Biochemist: What surface does this 91-residue minibinder cover on its target, an HTH hxlR-type domain-containing protein from unclassified Candidatus Gracilibacteria?

Target: MKKPIKQEITEHEKEYCPFTQLIHFLSKKWIIIIIKSISDGCKSFSTIEKNLVGVNPRILSNRLKELQEMGFVKKKIISETPLKAIYCLTKKGESLSKHIDSISSWAKENMKK

Starting binder: SEFAKLMMLLTTHLFLTEAGMPDEDIEEVLNEQLNTIEEIEEEEGEDLSDDELFKKFRPAFIAIVKLAKKGNATKKDLKKLKKLIREAKNN

Backbone model:
């Protein structure tokens, strides 16, 4: 038996599926909509929540954390009394937003639907 | 699914931009990818799952990730990538 090392680590490293991982991340509910909700300017949590009709606030909080970890979104504190925070796209997040727009336009003209 | 195809194309666009590929070359890749997807769907029918579709493109995905890590994508890289994409229908 050889294979804790070979077990799937080598296959993951060899294929190193950051491509597929990114597909799955971008496919998670609310991810694309959150990016678009912030694309024209920073927004508070409650403003994003109102724009995302039907979103569970706990889920929204988790998606914003994931977007921060991936480097697409940053949280800014704009007031300490009272404490106020807004969420903004990073440069990486702005790039993603532009790619979403580009692919949407391209898809309308090129996909058979 | 149509959503899965769109996310694959978006992800291709993101990685090739990171690779430094010009927008017109990226569009060539996206067109090749979409045409090949449509050929696969024509031959395999509606029973093809999203993961089965992604598996056919795995050599192309690996190449795209490598280009993004390397940067400075060339016309040779473009030709090689388009070939890998076309070959997906045979995988």
């Amino acid at each position: 038996m050889k294979k804790p090392i070979k077990q799937e680590i080598t296959e993951h490293e060899k294929e190193y599926c950051p491509f597929t991982q990114l597909i799955h991340f971008l496919s998670k509910k609310w991810i694309i909509i959150i990016i678009k909700s912030i694309s024209d300017g920073c927004k508070s949590f409650s403003t994003i929540e109102k724009n995302l009709v039907g979103v569970n606030p706990r889920i929204l909080s988790n998606r914003l954390k994931e977007l921060q970890e991936m480097g697409f979104v940053k949280k800014k504190i704009i007031s300490e009394t009272p404490l106020k925070a807004i969420y903004c796209l990073t440069k990486k997040g702005e790039s993603l937003s532009k790619h979403i727009d580009s692919i949407s336009s391209w898809a309308k003209e090129n996909m058979k639907k | 699914s149509e959503f899965a195809k769109l996310m694959m194309l978006l992800t291709t666009h993101l990685f090739l931009t990171e690779a430094g590929m010009p927008d017109e070359d990226i569009e060539e890749v996206l067109n090749e990818q979409l045409n090949t997807i449509e050929e696969i769907e024509e031959e395999e029918g509606e029973d093809l799952s999203d993961d089965e579709l992604f598996k056919k493109f795995r050599p192309a995905f690996i190449a795209i990730v490598k280009l993004a890590k390397k940067g400075n994508a060339t016309k040779k890289d473009l030709k090689k990538l388009k070939k890998l994409i076309r070959e997906a229908k045979n995988n």

Structural biologist: A helical, largely hydrophobic one. The binder's first helix lies across target residues Phe19, Leu22, Ile23, Leu26, His99 and Ile103. Its second helix covers the target's Trp106, and its third meets the Phe19 side. All structures and outcomes here are computed predictions, untested by experiment.

Biochemist: The first round swaps a binder glutamate, E38M. What happens?

Structural biologist: Glu38, on the second helix, only grazes the target's Asn110. Predicted affinity is essentially unchanged, so glutamate stays. Methionine finds no lasting contact, suggesting that this position is too peripheral to offer it anything.

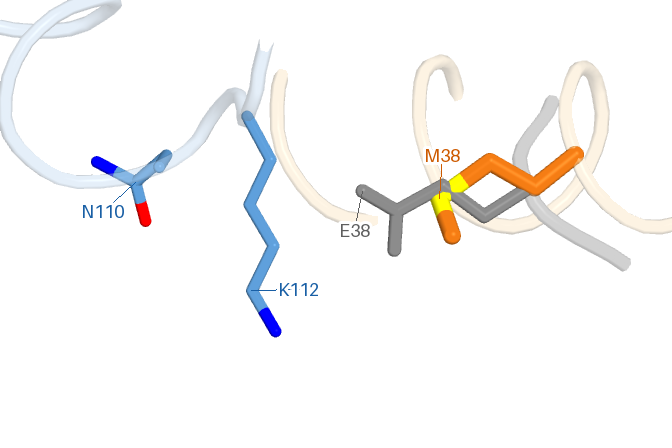
E38M near target Asn110 and Lys112, with the old side chain gray, the new one orange and target residues blue. These views use one predicted model apiece and draw its polar contacts as dashes; a bond that most other predictions lack is treated as absent in the text.

Biochemist: What about F61R, on the third helix?

Structural biologist: Phe61 rests against the target's Phe19. The swap is computed to be strongly unfavorable. No reliable binding arrangement emerges, plausibly because burying a charge beside that aromatic ring is costly.

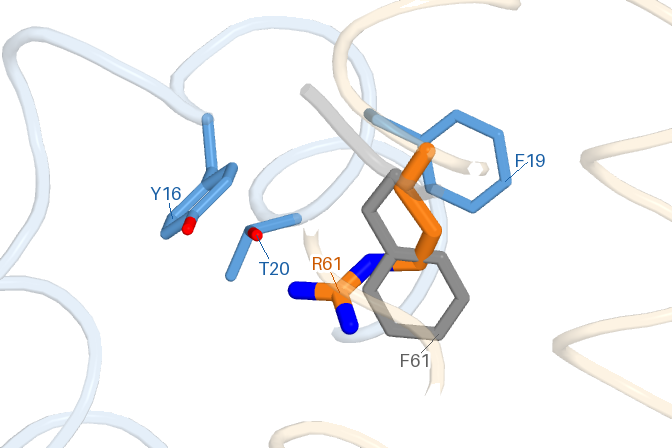
F61R with target Tyr16, Phe19 and Thr20.

Biochemist: And L6A, on the first helix?

Structural biologist: Leu6 touches the target's Ile103. Predicted affinity decreases. The binder's placement becomes uncertain, but alanine may simply be too short to cover that hydrophobic spot.

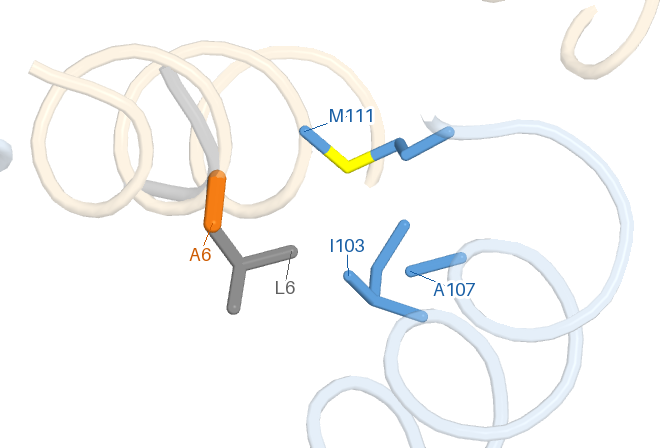
L6A with target Ile103, Ala107 and Met111.

Biochemist: How does L34T fare?

Structural biologist: Leu34, on the second helix, meets the target's Trp106, Asn110 and Met111. The swap is computed to be neutral and isn't kept. Threonine merely brushes Trp106, while binder Thr12 gains contact with target Phe19, which might offset the loss.

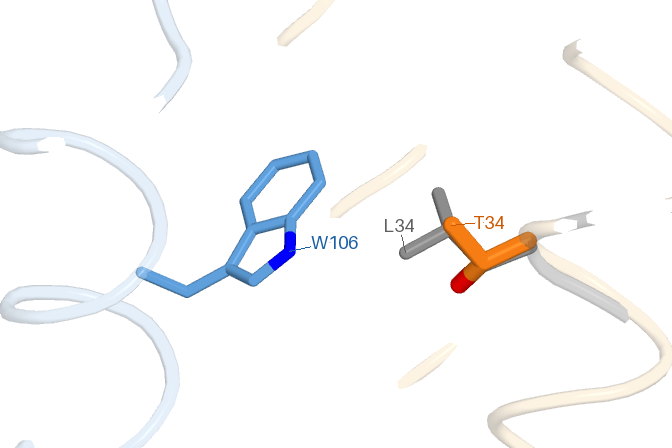
L34T beside target Trp106, with the old binder laid onto the new pose.

Biochemist: What does T11V do?

Structural biologist: Thr11, on the first helix, sits among the target's Phe19, Leu22 and Ile23. Predicted affinity increases, and Val11 enters the working design. Its neighbors stay the same. Valine has threonine's shape with a methyl replacing the hydroxyl, so the likely benefit is taking a polar group out of an oily pocket.

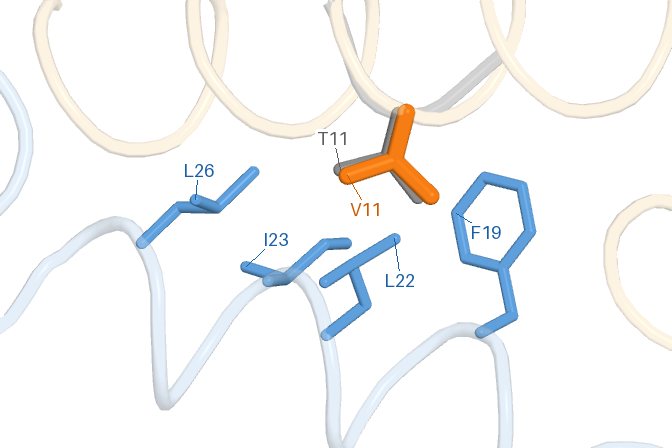
T11V with target Phe19, Leu22, Ile23 and Leu26.

Biochemist: And L9F, on the same helix?

Structural biologist: Leu9 lies against the target's Ile103 and Trp106. This is computed to be strongly favorable, so Phe9 joins Val11 in the working design. The ring keeps both partners and reaches target Met111, probably filling the space more completely. Elsewhere, binder His13 gains target Ser102, binder Leu14 trades target Leu96 for Leu22, and binder Asn31 makes a hydrogen bond to Trp106, so a wider adjustment may contribute.

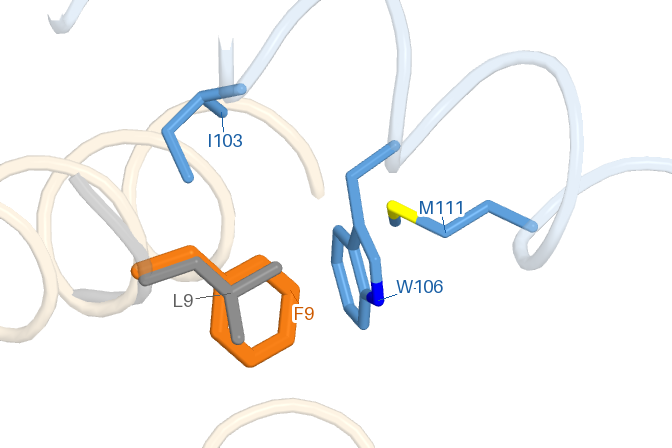
L9F with target Ile103, Trp106 and Met111.

Biochemist: Back at binder position 61, what about F61M?

Structural biologist: That again replaces the ring lying on the target's Phe19. Predicted affinity holds steady, and phenylalanine stays. Methionine preserves the contact. Considered alongside arginine, it suggests that being nonpolar matters more here than being aromatic.

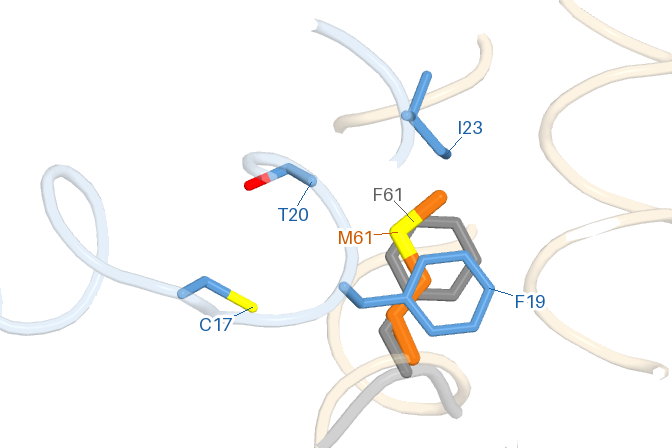
F61M with target Cys17, Phe19, Thr20 and Ile23.

Biochemist: How does the round with L30F go?

Structural biologist: Leu30, on the second helix, leans on the target's Trp106. Predicted affinity decreases sharply. Phenylalanine touches both Trp106 and Ile103 of the target, but binder His13 shifts its packing from target Ser102 to His99, and binder Leu14 loses target Leu22. The ring may crowd a patch that the binder's Phe9 already occupies.

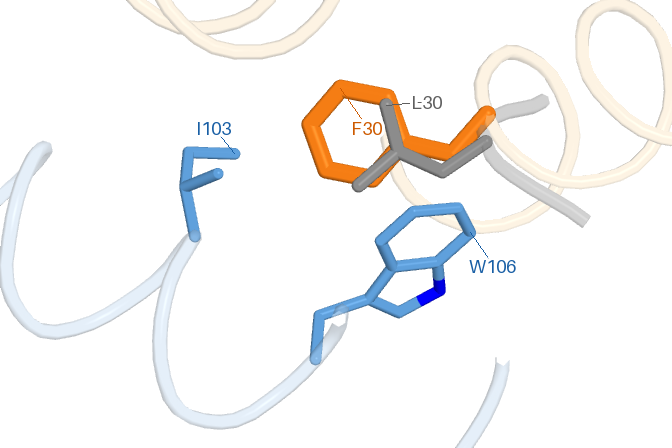
L30F with target Ile103 and Trp106.

Biochemist: And V11W?

Structural biologist: Val11 nestles among the target's Phe19, Leu22 and Ile23. Tryptophan is computed to be highly unfavorable. The complex can't be modelled with confidence, presumably because the indole is much too large for that pocket.

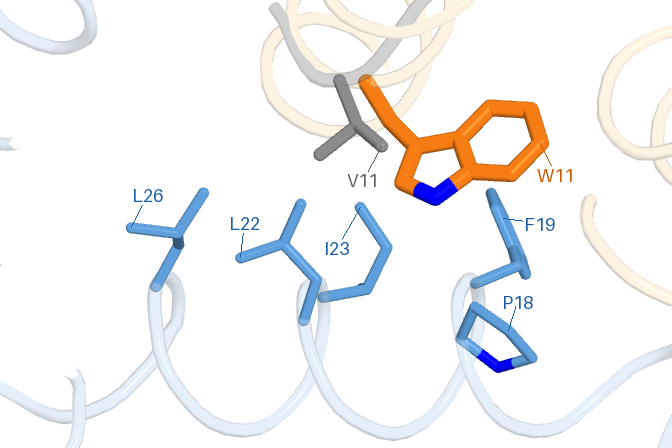
V11W with target Pro18, Phe19, Leu22, Ile23 and Leu26.

Biochemist: What comes of F9R?

Structural biologist: Phe9 contacts the target's Ile103, Trp106 and Met111. There is a large decrease in predicted affinity, and no trustworthy pose to inspect. Arginine can stack on tryptophan, but its charge probably suits this nonpolar patch poorly.

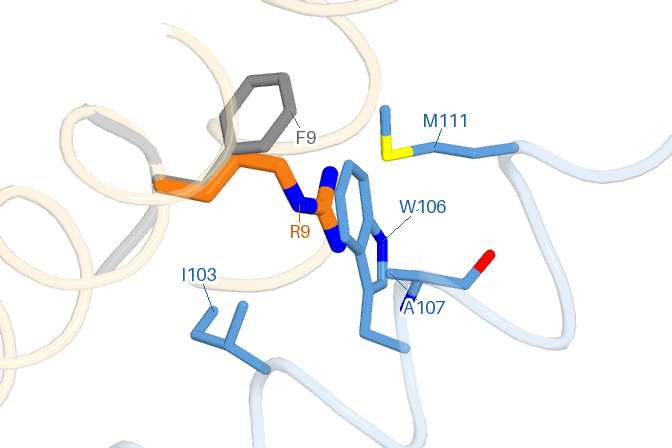
F9R laid onto the earlier design's pose, with target Ile103, Trp106, Ala107 and Met111.

Biochemist: What about M7H?

Structural biologist: Met7, on the first helix, reaches the target's Leu26 and Ile32. The swap is computed to be very unfavorable. Histidine touches target Leu26 and Ser27 and hydrogen-bonds to the Leu26 backbone, but no longer reaches Ile32. Apparently that bond doesn't repay the loss of a flexible, hydrophobic chain.

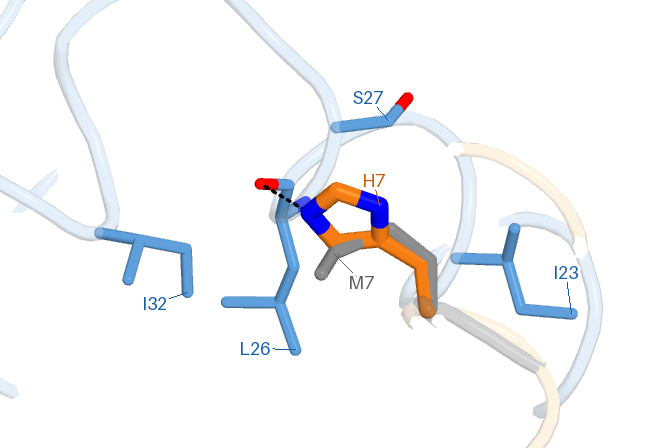
M7H with target Ile23, Leu26, Ser27 and Ile32.

Biochemist: And N31I, on the second helix?

Structural biologist: Asn31 hydrogen-bonds to the target's Trp106. Predicted affinity goes down. Isoleucine cannot make that bond and only skims the ring, which is the likeliest cause. Other contacts rearrange too, including a new hydrogen bond from binder Thr17 to target His99, seemingly without making up the difference.

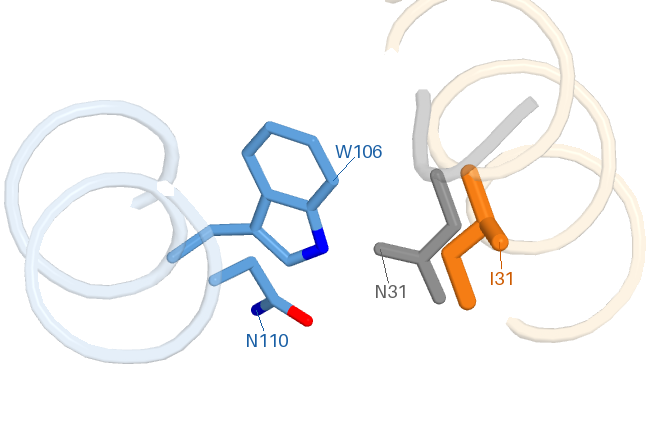
N31I with target Trp106 and Asn110.

Biochemist: What does M8I do?

Structural biologist: Met8, on the first helix, has only glancing contact with the target's Phe19 and Ile23. Predicted affinity stays about level, so the swap isn't carried forward. Isoleucine settles against Phe19, and binder Met7 picks up Ile23. The contacts don't explain why this brings no gain.

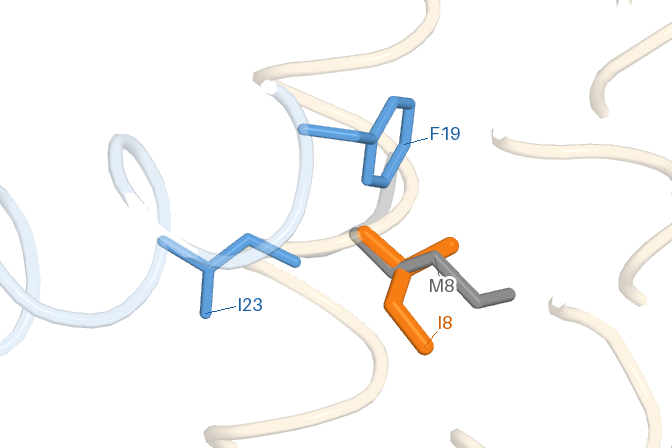
M8I with target Phe19 and Ile23.

Biochemist: Further along that helix, how about F15I?

Structural biologist: Phe15 covers the target's Phe19 and Leu22. The change is computed to be unfavorable. Isoleucine retains Phe19, but both it and binder Leu14 lose Leu22, suggesting that the ring's reach helps close this side of the interface.

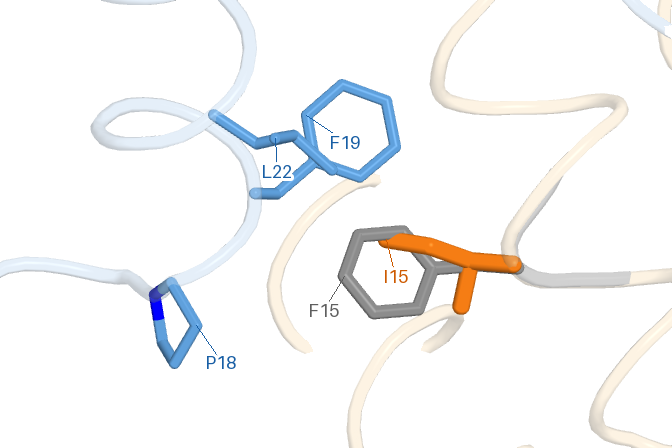
F15I with target Pro18, Phe19 and Leu22.

Biochemist: What happens with V11A?

Structural biologist: Valine touches the target's Phe19, Leu22 and Ile23. With alanine, predicted affinity decreases steeply. The Ile23 contact disappears, and the pocket is probably left underfilled.

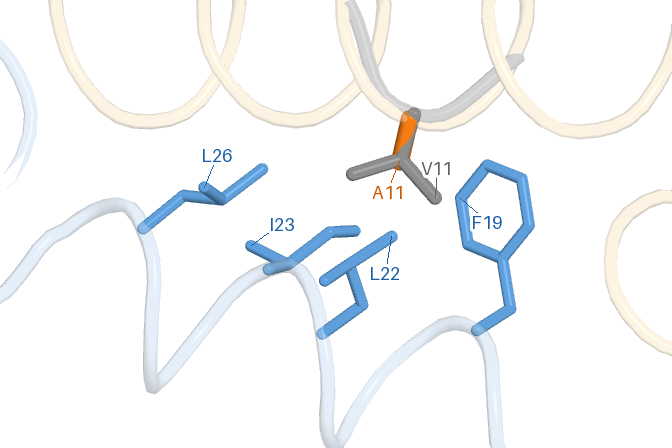
V11A with target Phe19, Leu22, Ile23 and Leu26.

Biochemist: And V11L?

Structural biologist: It replaces the same valine, with the same target neighbors. This too is computed to be strongly unfavorable. Leucine keeps those contacts and adds target Leu26, but binder Thr12 loses target Phe19, and binder Leu14 moves from target Leu22 to Leu96. The longer side chain may wedge the helix out of position.

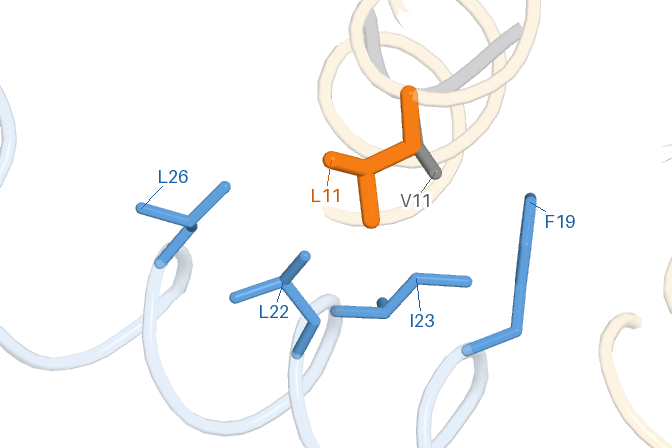
V11L with target Phe19, Leu22, Ile23 and Leu26.

Biochemist: How does M7Q compare with the working design?

Structural biologist: Met7 spans the target's Leu26 and Ile32. Predicted affinity decreases. Glutamine keeps only Leu26. It is similar to methionine in length but polar, so, like histidine, it points to a preference for hydrophobic character here.

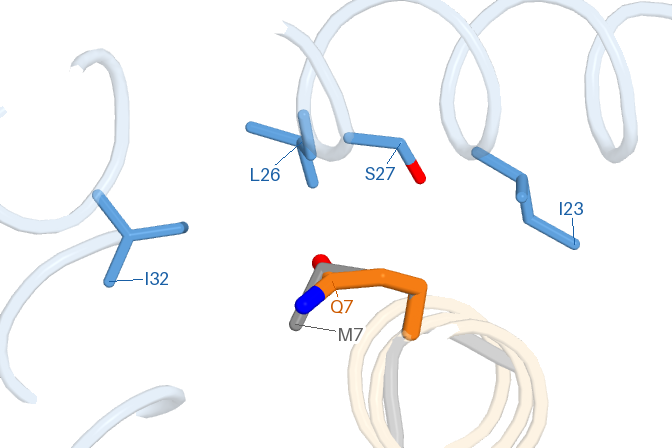
M7Q with target Ile23, Leu26, Ser27 and Ile32.

Biochemist: What about L14I?

Structural biologist: Leu14, on the first helix, sits against the target's Leu22 and His99. The swap is computed to be favorable, and the working design takes Ile14. The partners are unchanged, so contacts alone don't explain it. Branching nearer the backbone may give a snugger fit.

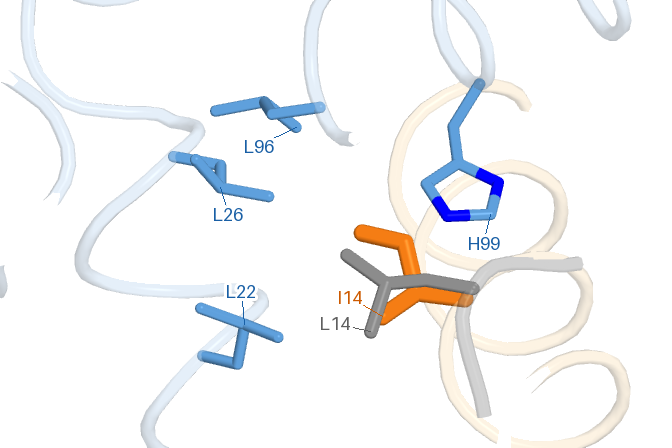
L14I with target Leu22, Leu26, Leu96 and His99.

Biochemist: And the round with L81I?

Structural biologist: Leu81, on the fourth helix, has no persistent contact with the target. Predicted affinity is much the same, and leucine stays. Isoleucine doesn't engage the target either, as expected for a conservative swap away from the interface.

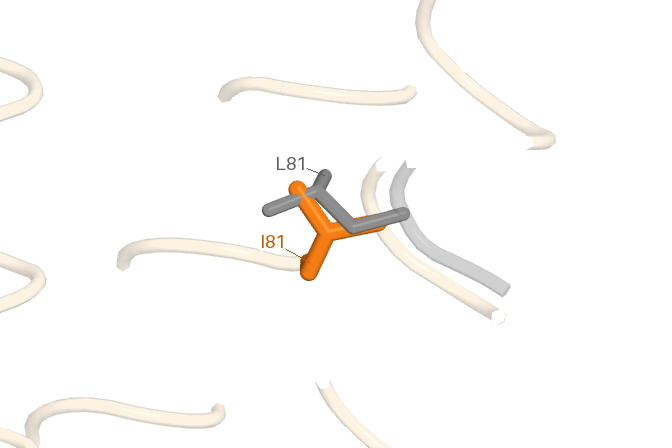
L81I, with no target residue close enough to draw.

Biochemist: Which design comes out best overall?

Structural biologist: The one carrying T11V, L9F and L14I. Its interface is confidently modelled, and its predicted affinity is far above that of the start.

Final binder: SEFAKLMMFLVTHIFLTEAGMPDEDIEEVLNEQLNTIEEIEEEEGEDLSDDELFKKFRPAFIAIVKLAKKGNATKKDLKKLKKLIREAKNN

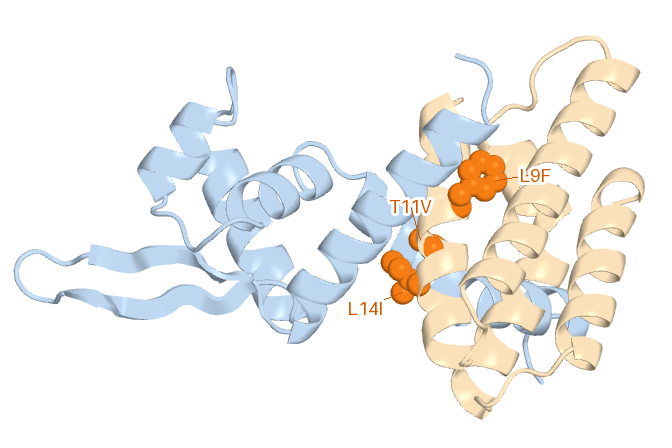
The final complex, with the target pale blue, the binder pale orange and the side chains from L9F, T11V and L14I as orange spheres.

Biochemist: So what does this target want from a binder?

Structural biologist: The predictions favor a closely fitted hydrophobic face on the binder's first helix. Position 11 does best with valine against the target's Phe19, Leu22 and Ile23, ahead of smaller, larger or more polar residues. Position 9 favors phenylalanine against target Ile103, Trp106 and Met111, and position 14 favors isoleucine against target Leu22 and His99. The binder's Leu6, Met7 and Phe15 appear to supply useful nonpolar reach.

On the supporting helices, the predictions favor leucine at 30 and a hydrogen-bonding asparagine at 31 beside target Trp106, with phenylalanine or methionine at 61 against target Phe19. Binder positions 8, 34, 38 and 81 tolerate the swaps tried. The things to avoid are arginine at 9 or 61, polar residues at 7, shorter side chains at 6 or 15, and extra bulk at 11 or 30, even when the larger residue touches more of the target.